# Notes on a Helical Minibinder for a Flavobacteriia Glyoxalase

The most distinctive residue of this site is a tyrosine on a target helix: its aromatic ring offers a broad face for a binder to pack against, and its hydroxyl can hydrogen-bond. The target is a glyoxalase from a Flavobacteriia bacterium, and the binder is a minibinder of 79 residues. Every structure and every outcome below was calculated by computer; nothing has been tested at the bench.

Target sequence: MRKEDKLLGLREEILTKKSEQTPIEQFQNSTIRPILKYQHSILIVFFSSNVHVQYIVSANFSSLKKQNQLKLFVSKQLAFRAQLLGIVTGLFTDAEFEFYLSEKVNLDKRIANMILERFYSTLV

Starting binder sequence: SEAAAALQEVLDYVEENGLPSDIYTFVLIQKGQIPKMGDKEAAADVLDQLRFYAEKTGEPRHYELYEYAKERLEGIVNQ

Co-folded model of the target and the binder:
């Protein structure tokens, strides 16, 4: 079995409308979202293991303040950000990773924001 | 502002003493948030987080950082 087949076999297919999506939107919906679903538990565990994240979650902050503080931390703490992105990008096929590199600045922002949104959904 | 100057002293202390970069990043974020949240809230959040960090790690250097920051920020928090 080829490496690509093994990687694609880990994901649940997400049906999307293909009508007028940009290439980045298509990549987000067909590649990134399935990987985020597959990696959900590891992403939550890694996020929650950080002491500053633990503080933000436990503090007497509004939901909006918690989200703002988490977003700022992910944007400014480059090592933490790189590890989060790597949990997702490490599951790309070779072709997907090549596309990712061609759009890296935009896709890094999108992946980070999608991970944050997924973490926000666990804060009740 | 008064909080901005005090937080810069805390940032300098963190750097001079080789403390973790994630602590530096957190304090820098709160300093940058002063226009949005105000002096009191930014200072209070830094003190509360530094205390939390020290309690979580148990390291004497983190308690020393908390005390250093408290000396500079406590008056702002209590205005």
């Amino acid at each position: 079995m080829r490496k690509e087949d093994k990687l694609l076999g880990l994901r649940e297919e997400i049906l999307t409308k293909k009508s007028e999506q940009t290439p980045i939107e298509q990549f987000q919906n067909s590649t990134i979202r399935p990987i985020l679903k597959y990696q959900h538990s590891i992403l939550i565990v890694f996020f929650s293991s950080n002491v500053h994240v633990q503080y933000i979650v436990s503090a007497n902050f509004s939901s909006l303040k918690k989200q703002n503080q988490l977003k700022l931390f992910v944007s400014k703490q480059l090592a933490f950000r790189a590890q989060l992105l790597g949990i997702v990008t490490g599951l790309f096929t070779d072709a997907e990773f090549e596309f990712y590199l061609s759009e890296k600045v935009n896709l890094d922002k999108r992946i980070a924001n999608m991970i944050l949104e997924r973490f926000y959904s666990t804060l009740v | 502002s008064e909080a901005a100057a005090a937080l810069q002293e805390v940032l300098d202390y963190v750097e001079e003493n080789g403390l973790p970069s994630d602590i530096y990043t957190f304090v820098l974020i709160q300093k940058g948030q002063i226009p949005k949240m105000g002096d009191k809230e930014a200072a209070a959040d830094v003190l509360d987080q530094l205390r939390f960090y020290a309690e979580k790690t148990g390291e004497p250097r983190h308690y020393e950082l908390y005390e250093y920051a408290k000396e500079r920020l406590e008056g702002i928090v209590n205005q």

The tyrosine is Y55. Around it lie V51, H52 and Q54, then a greasy patch at L72 and F73, a loop phenylalanine, F61, and two lysines, K65 and K76. The binder meets this surface with helices 2 and 3. On helix 3, F52 packs on V51, Q54 and Y55, D48 hydrogen-bonds to Y55, and E41 and D45 form salt bridges with K65. On helix 2, F26 packs on H52 and Y55, while I29 packs on L72 and K76. In each round, substitutions were made in the best design so far, called the reference.

1. The first round combined D22G and E41R. On helix 2, the backbone of D22 hydrogen-bonded to target H52, and the residue also packed there; on helix 3, E41 formed a salt bridge with K65. Computed binding went down sharply, and the reference stayed. The model gave no dependable placement for either new residue. A likely factor is charge: arginine at 41 would repel K65, where glutamate attracted it.

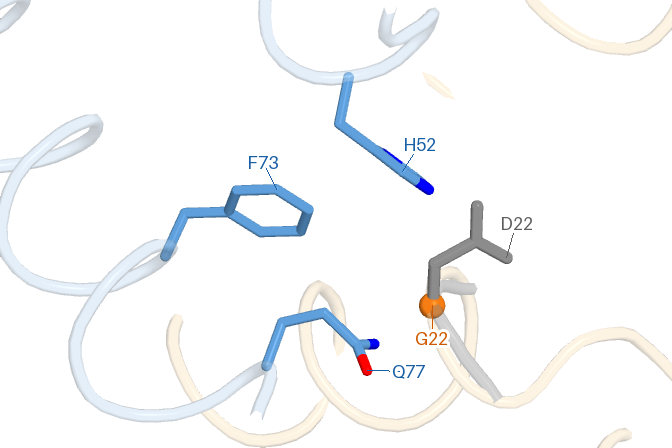
D22G, laid onto the earlier design's pose, with the old side chain in gray, the new one in orange and target residues H52, F73 and Q77 in blue. These views use one predicted model apiece and draw its polar contacts as dashes; the discussion ignores those that don't recur across predictions.

2. Next came D22E with T25D, both on helix 2. D22 held H52 as before, and T25 packed on target K76 and Q77. The pair was a far poorer predicted binder, so the reference was kept. No reliable new contacts can be read from the model. Glutamate keeps the charge of aspartate but is longer, which may not suit the space at 22; the effect of T25D cannot be separated from it.

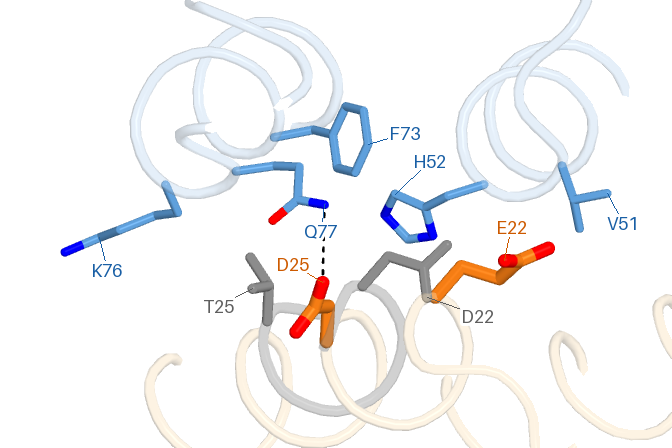
D22E and T25D, shown with target residues V51, H52, F73, K76 and Q77.

3. This round paired D22N with F52Y. D22 again contacted H52, while F52, on helix 3, packed on V51, Q54 and Y55. The two together were expected to reduce affinity greatly, and neither was carried forward. The new side chains had no trustworthy position. Tyrosine keeps the ring but adds a polar hydroxyl, which may fit poorly where phenylalanine was packed.

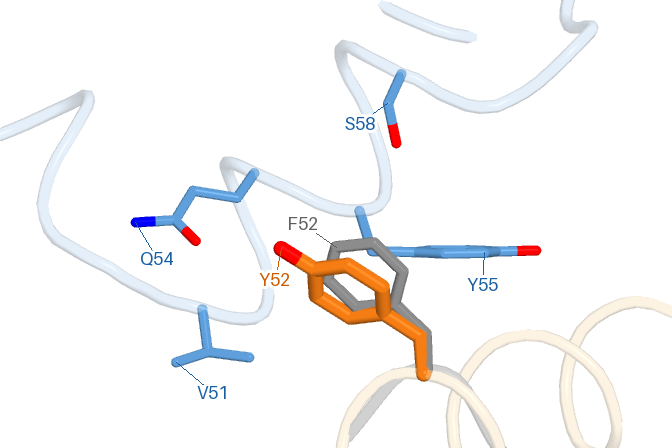
F52Y, laid onto the earlier design's pose, with target residues V51, Q54, Y55 and S58.

4. I29E and D48L were then made together. I29, on helix 2, packed on L72 and K76; D48, on helix 3, both hydrogen-bonded to Y55 and packed on it. Computed binding fell a long way, and the reference was unchanged. The predicted pose was too uncertain to show what replaced those contacts. Probably a charged glutamate is a bad neighbor for L72, and leucine cannot make the side-chain hydrogen bond that aspartate can.

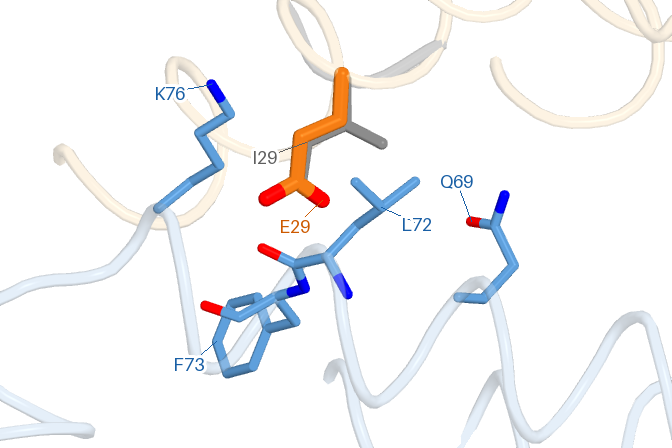
I29E, laid onto the earlier design's pose, with target residues Q69, L72, F73 and K76.

5. Here the substitutions were I23T and K36L, at two helix 2 positions on the fringe of the interface. I23 only grazed H52, and K36 made similarly light contact with N68. Even so, the double variant was a far poorer predicted binder and was dropped. Its pose could not be relied on, and such faint starting contacts do not explain so large a drop.

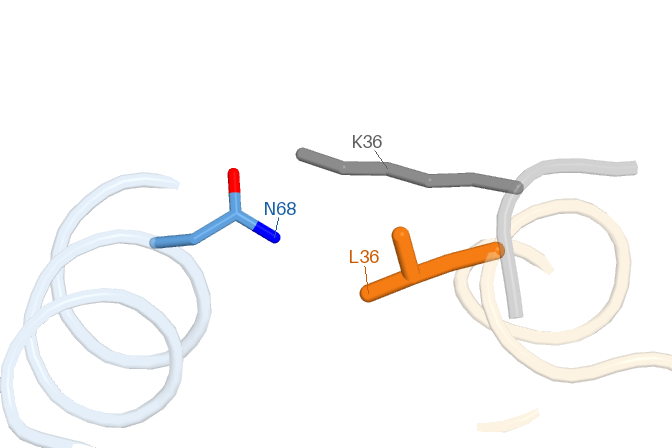
K36L, laid onto the earlier design's pose, with target residue N68.

6. Q33E and K36E followed, again on helix 2. Q33 hydrogen-bonded to N68 and packed on L72, while K36 touched N68 only lightly. Computed binding went up, and this design became the new reference. E33 kept both of its predecessor's contacts, E36 had no lasting one, and I29 lost its packing on K76. The contacts therefore do not account for the gain. One possibility is that added negative charge suits a surface carrying lysines such as K65, but the two substitutions were not separated.

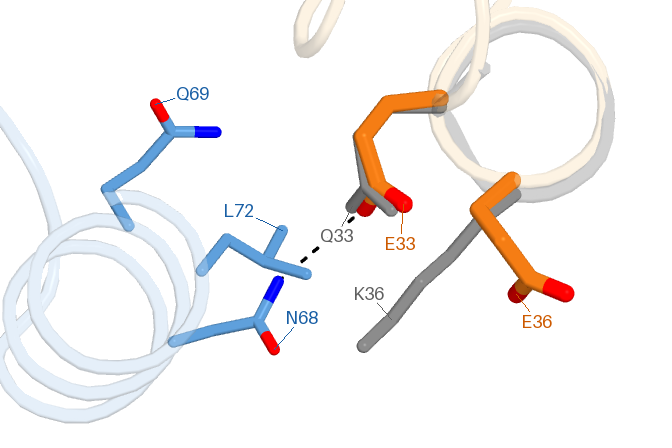
Q33E and K36E, shown with target residues N68, Q69 and L72.

7. D45V and F52S were placed on helix 3 of the new reference. D45 packed on F61 and formed a salt bridge with K65; F52 still covered V51, Q54 and Y55. The result was a poorer predicted binder, though not drastically so, and the reference held. V45 kept F61 but lost K65, and S52 just brushed Y55. K56 gained a hydrogen bond to Q54, D22 packed on Q77 and F26 on I56, but E33 lost both N68 and L72. Serine is probably too small to fill phenylalanine's place.

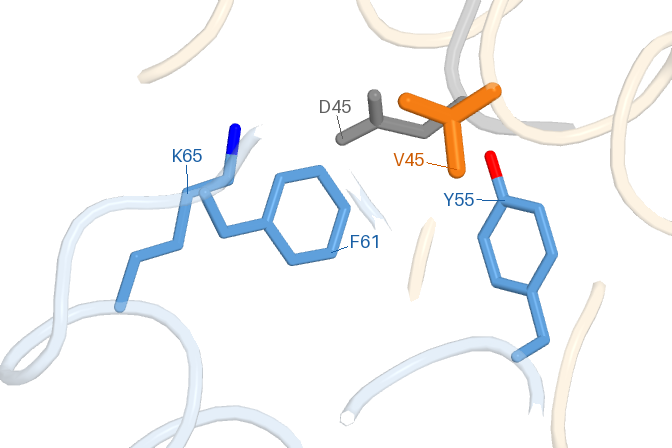
D45V, shown with target residues Y55, F61 and K65.

8. F26N and D48P came next. F26, on helix 2, packed on H52 and Y55, and D48, on helix 3, packed on Y55. Affinity was expected to be reduced severely, so both changes were discarded. N26 kept H52 but not Y55, while P48 still packed on Y55. Elsewhere, E33 lost its hydrogen bond to N68, D45 its packing on F61, and Q49 its hydrogen bond to H52. Proline fits badly inside a helix, which may explain why the losses spread.

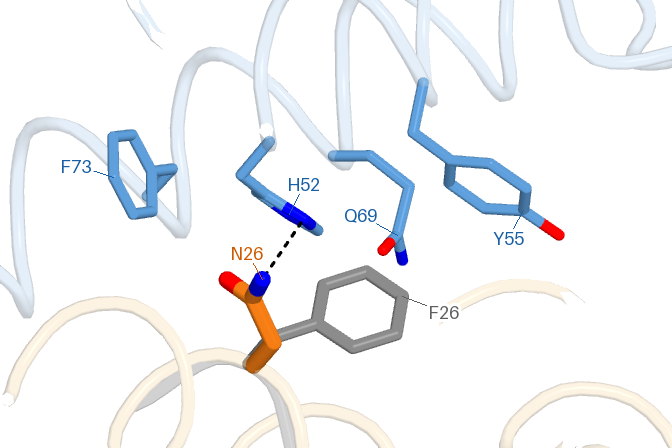
F26N, shown with target residues H52, Y55, Q69 and F73.

9. T25W and Q49R were introduced together. T25 now packed on F73, K76 and Q77; Q49, on helix 3, hydrogen-bonded to H52 and packed on H52 and Y55. This was a much poorer predicted binder, and the reference remained. W25 was left with a light touch on Q77. R49 kept Y55 and gained a hydrogen bond to Q69, but lost H52. D22 and I29 picked up contacts with H52 and K76, while S21 lost its hydrogen bond to Q77 and D22 its contacts with N50 and F73. Tryptophan's bulk probably did not fit where threonine had sat.

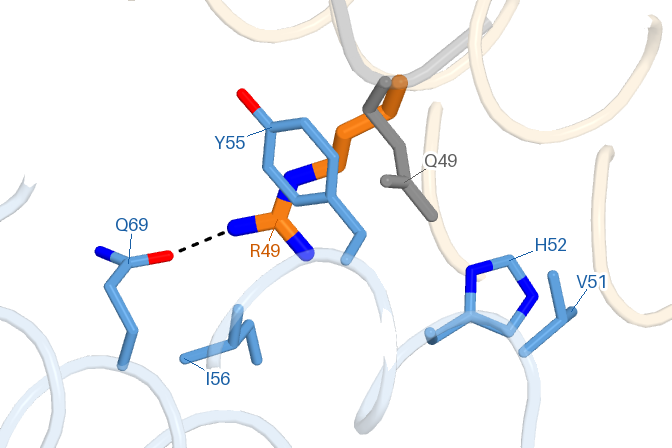
Q49R, shown with target residues V51, H52, Y55, I56 and Q69.

10. M37Q and F52M were combined in this round. M37, late in helix 2, lightly touched K65 and Q69, and F52 packed on its usual three residues. Computed binding went down strongly, and neither change was kept. Yet Q37 gained a hydrogen bond to K65 and packed on it, and M52 still packed on V51, Q54 and Y55. D22 exchanged hydrogen bonds to N50 and Q77 for one to H52, I29 gained K76, and the backbone of D45 hydrogen-bonded to Y55. Contact lists alone do not explain the fall; methionine's lack of an aromatic ring may matter.

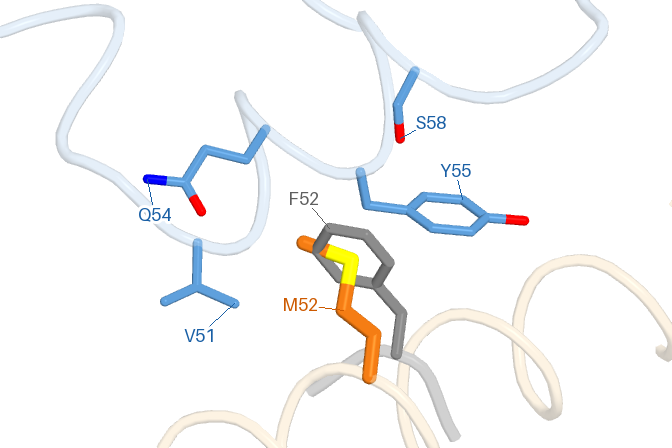
F52M, shown with target residues V51, Q54, Y55 and S58.

11. The next pair was S21I, at the start of the helix 2 contacts, and D45P on helix 3. S21 hydrogen-bonded to Q77, while D45 packed on F61 and paired with K65. The variant was expected to bind far more weakly, and the reference was retained. The model could not place the new residues with confidence. Proline has no charge to offer K65 and tends to disrupt helices, a probable part of the problem.

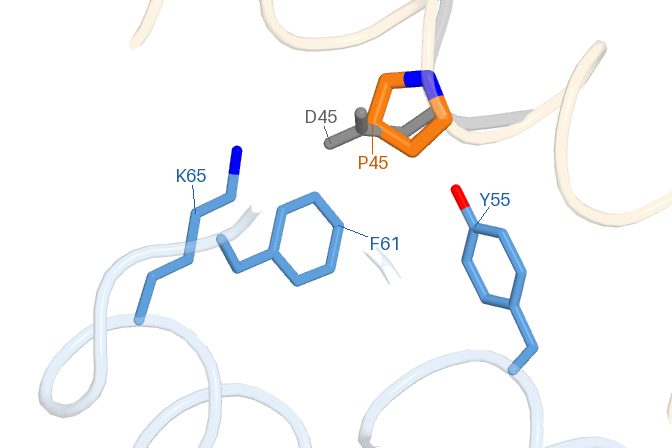
D45P, shown with target residues Y55, F61 and K65.

12. Q49F was made with L65A. Q49 hydrogen-bonded to H52 and packed on H52 and Y55; L65, on helix 4, had no lasting contact with the target. The double variant was a better predicted binder and became the new reference. F49 gave up the hydrogen bond but still packed on both residues, and A65 remained clear of the target. T25 gained packing on H52 but lost it on F73 and Q77, and D22 also left F73. An aromatic ring beside H52 and Y55 is a plausible reason for the gain, though L65A was never tested apart from it.

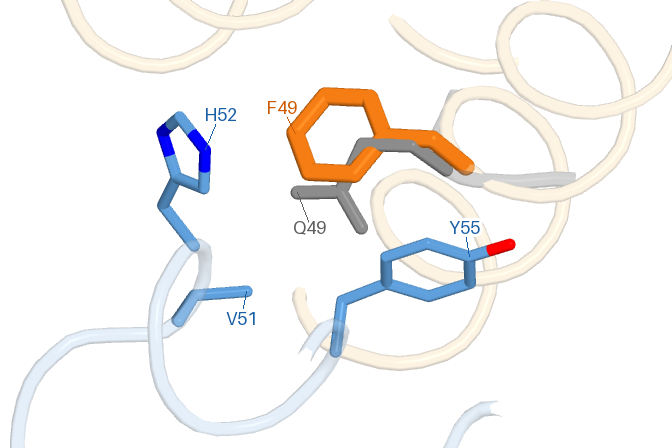
Q49F, shown with target residues V51, H52 and Y55.

13. S21H and F49K were then made in the updated reference. S21 hydrogen-bonded to Q77, and F49 packed on H52 and Y55. Computed binding dropped heavily, so the reference stood. Neither replacement settled into a dependable position. Lysine is charged and has no ring, so it probably makes a poor substitute for phenylalanine against Y55.

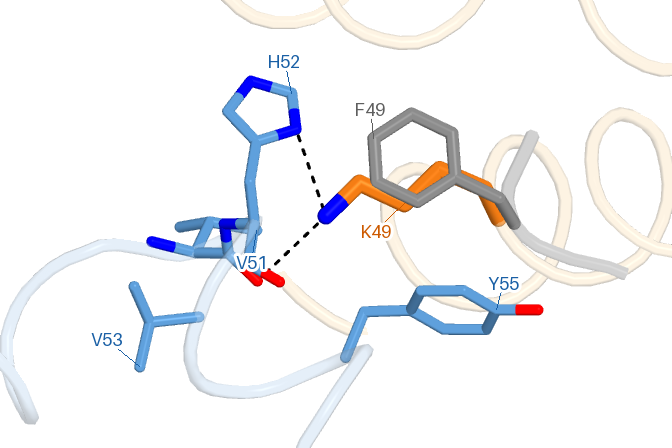
F49K, shown with target residues V51, H52, V53 and Y55.

14. The same two positions were changed again, this time to S21A and F49L, from the same starting contacts. This too was a far poorer predicted binder and was not carried forward. A21 merely skimmed Q77, but L49 still packed on H52 and Y55. T25 lost H52 and its hydrogen bond to Q77 while packing on Q77 instead; D22 gained F73 and I29 gained K76. Alanine cannot make serine's side-chain hydrogen bond, and leucine has no aromatic ring; either could contribute.

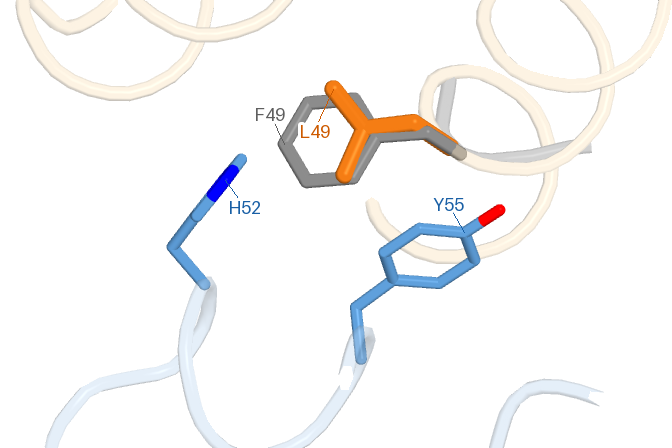
F49L, shown with target residues H52 and Y55.

15. Q30S and F52P were paired here. Q30, on helix 2, hydrogen-bonded to Q69, and F52 packed on V51, Q54 and Y55. Affinity was predicted to fall steeply, leaving the reference in place. The new contacts could not be resolved. Proline both removes the large ring and strains a helix, so it is a likely contributor.

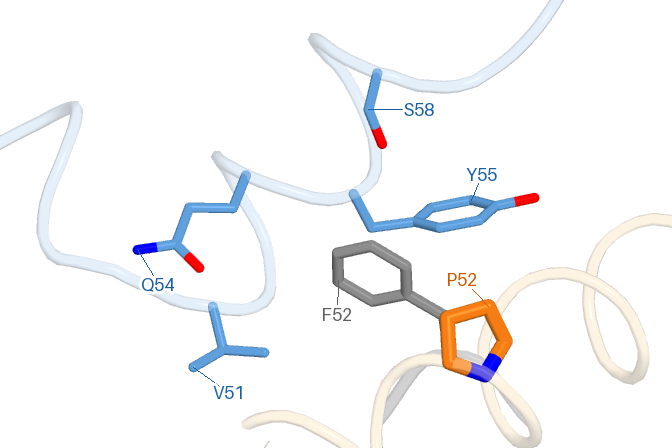
F52P, laid onto the earlier design's pose, with target residues V51, Q54, Y55 and S58.

16. I29R was made alongside K56L. I29 now packed on L72 and F73, and K56, on helix 3, packed on V51. The outcome was a far poorer predicted binder, and the reference was kept. No firm pose emerged for either residue. Burying arginine's charge against two greasy side chains is probably costly; nothing here isolates K56L.

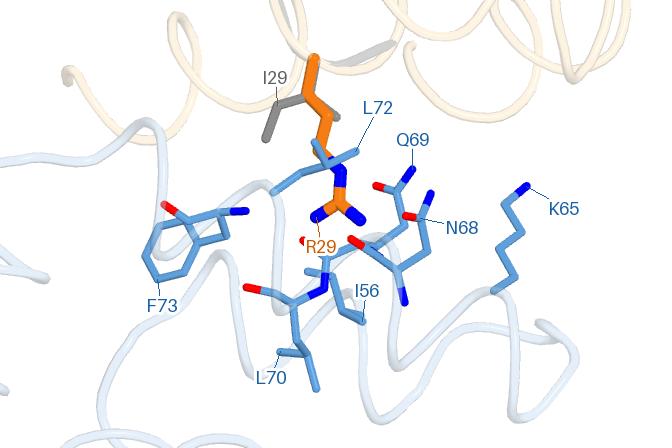
I29R, laid onto the earlier design's pose, with target residues I56, K65, N68, Q69, L70, L72 and F73.

17. I29D then arrived with Y53M. I29 had the same greasy neighbors, and Y53, on helix 3, packed on V51. Computed binding again went down by a large margin, with no change of reference. The modelled placement was too doubtful to interpret. Aspartate is small and charged, likely a poor match for L72 and F73, while the part played by Y53M is unknown.

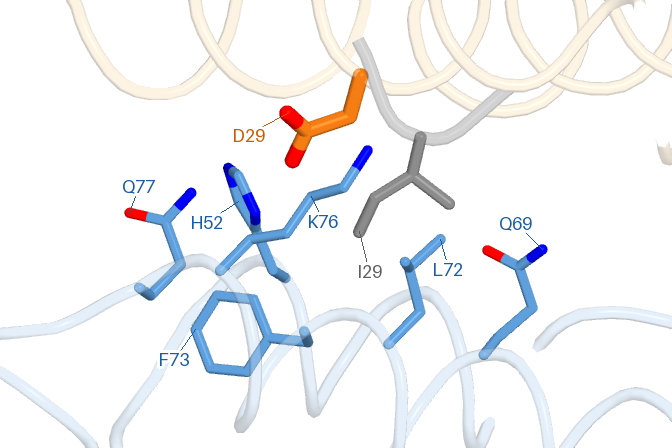
I29D, shown with target residues H52, Q69, L72, F73, K76 and Q77.

18. E41L and F52H were both on helix 3. E41 held K65 in a salt bridge, and F52 packed on V51, Q54 and Y55. The pair was expected to reduce affinity, by a clear but not extreme amount, and the reference survived. L41 hardly met K65, and H52 of the binder kept only Y55. I29 gained K76, but D22 lost its hydrogen bond to N50, T25 lost K76, and F49 lost the target's H52. Leucine has no charge with which to hold a lysine, a probable share of the loss.

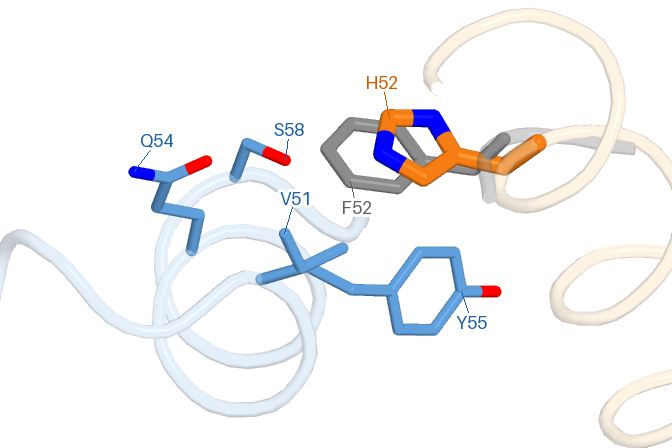
F52H, shown with target residues V51, Q54, Y55 and S58.

19. I29M and E33L were made together on helix 2. I29 packed on L72 and F73, while E33 hydrogen-bonded to N68 and packed on L72. The variant was a far poorer predicted binder, and the reference was not replaced. M29 kept both neighbors and added H52, but L33 held only L72. S21 lost Q77, and D22 exchanged its contacts with N50 and H52 for packing on V51. Leucine cannot hydrogen-bond to N68 through its side chain, which may be part of the cost.

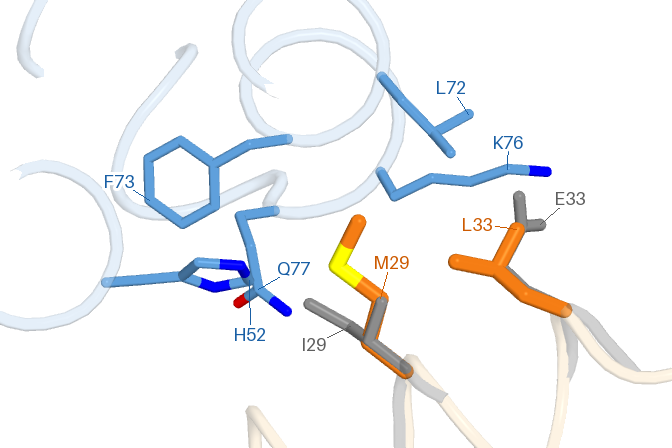
I29M and E33L, with the old binder laid onto the new pose and target residues H52, L72, F73, K76 and Q77.

The best design overall is therefore the reference from round 12, carrying Q33E, K36E, Q49F and L65A. It is a far better predicted binder than the starting design.

Final binder sequence: SEAAAALQEVLDYVEENGLPSDIYTFVLIQKGEIPEMGDKEAAADVLDFLRFYAEKTGEPRHYEAYEYAKERLEGIVNQ

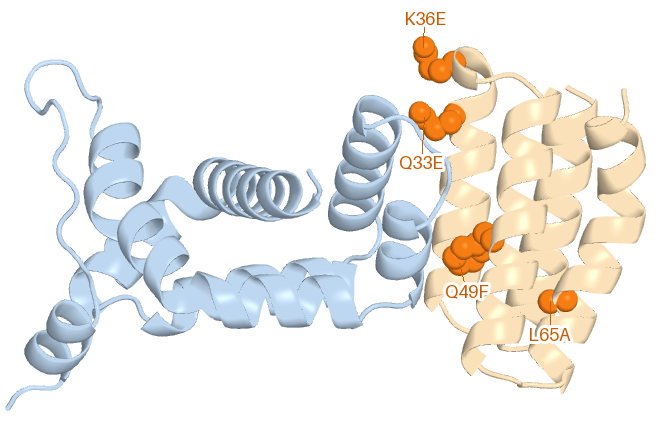
The whole final complex, with the target in pale blue, the binder in pale orange and the side chains that differ from the start as orange spheres.

What does this target want from a binder? The predictions favor an aromatic face on helix 3 against V51, H52, Q54 and Y55. Phenylalanine at 52 outlasted tyrosine, serine, methionine, proline and histidine, and phenylalanine at 49 outranked glutamine, lysine and leucine, although a second substitution was present every time. Next to that face, acids at 41 and 45 suit K65, and aspartate at 48 suits Y55; every design that replaced one of them ranked lower.

On helix 2, position 29 appears to need a greasy side chain for L72 and F73. All three charged replacements went with large predicted losses, and methionine did no better in its one pairing. Position 33 favors a side chain that can both hydrogen-bond to N68 and pack on L72, with glutamate the current choice. Serine at 21 and aspartate at 22 are best left alone, since no replacement at either was in a winning pair.

The predictions also advise against proline within helix 3 and against positive charge facing K65. Finally, similar contacts do not guarantee a similar prediction, as F52M showed, and paired substitutions leave individual credit open. Testing Q33E, K36E, Q49F and L65A one at a time would help to settle it.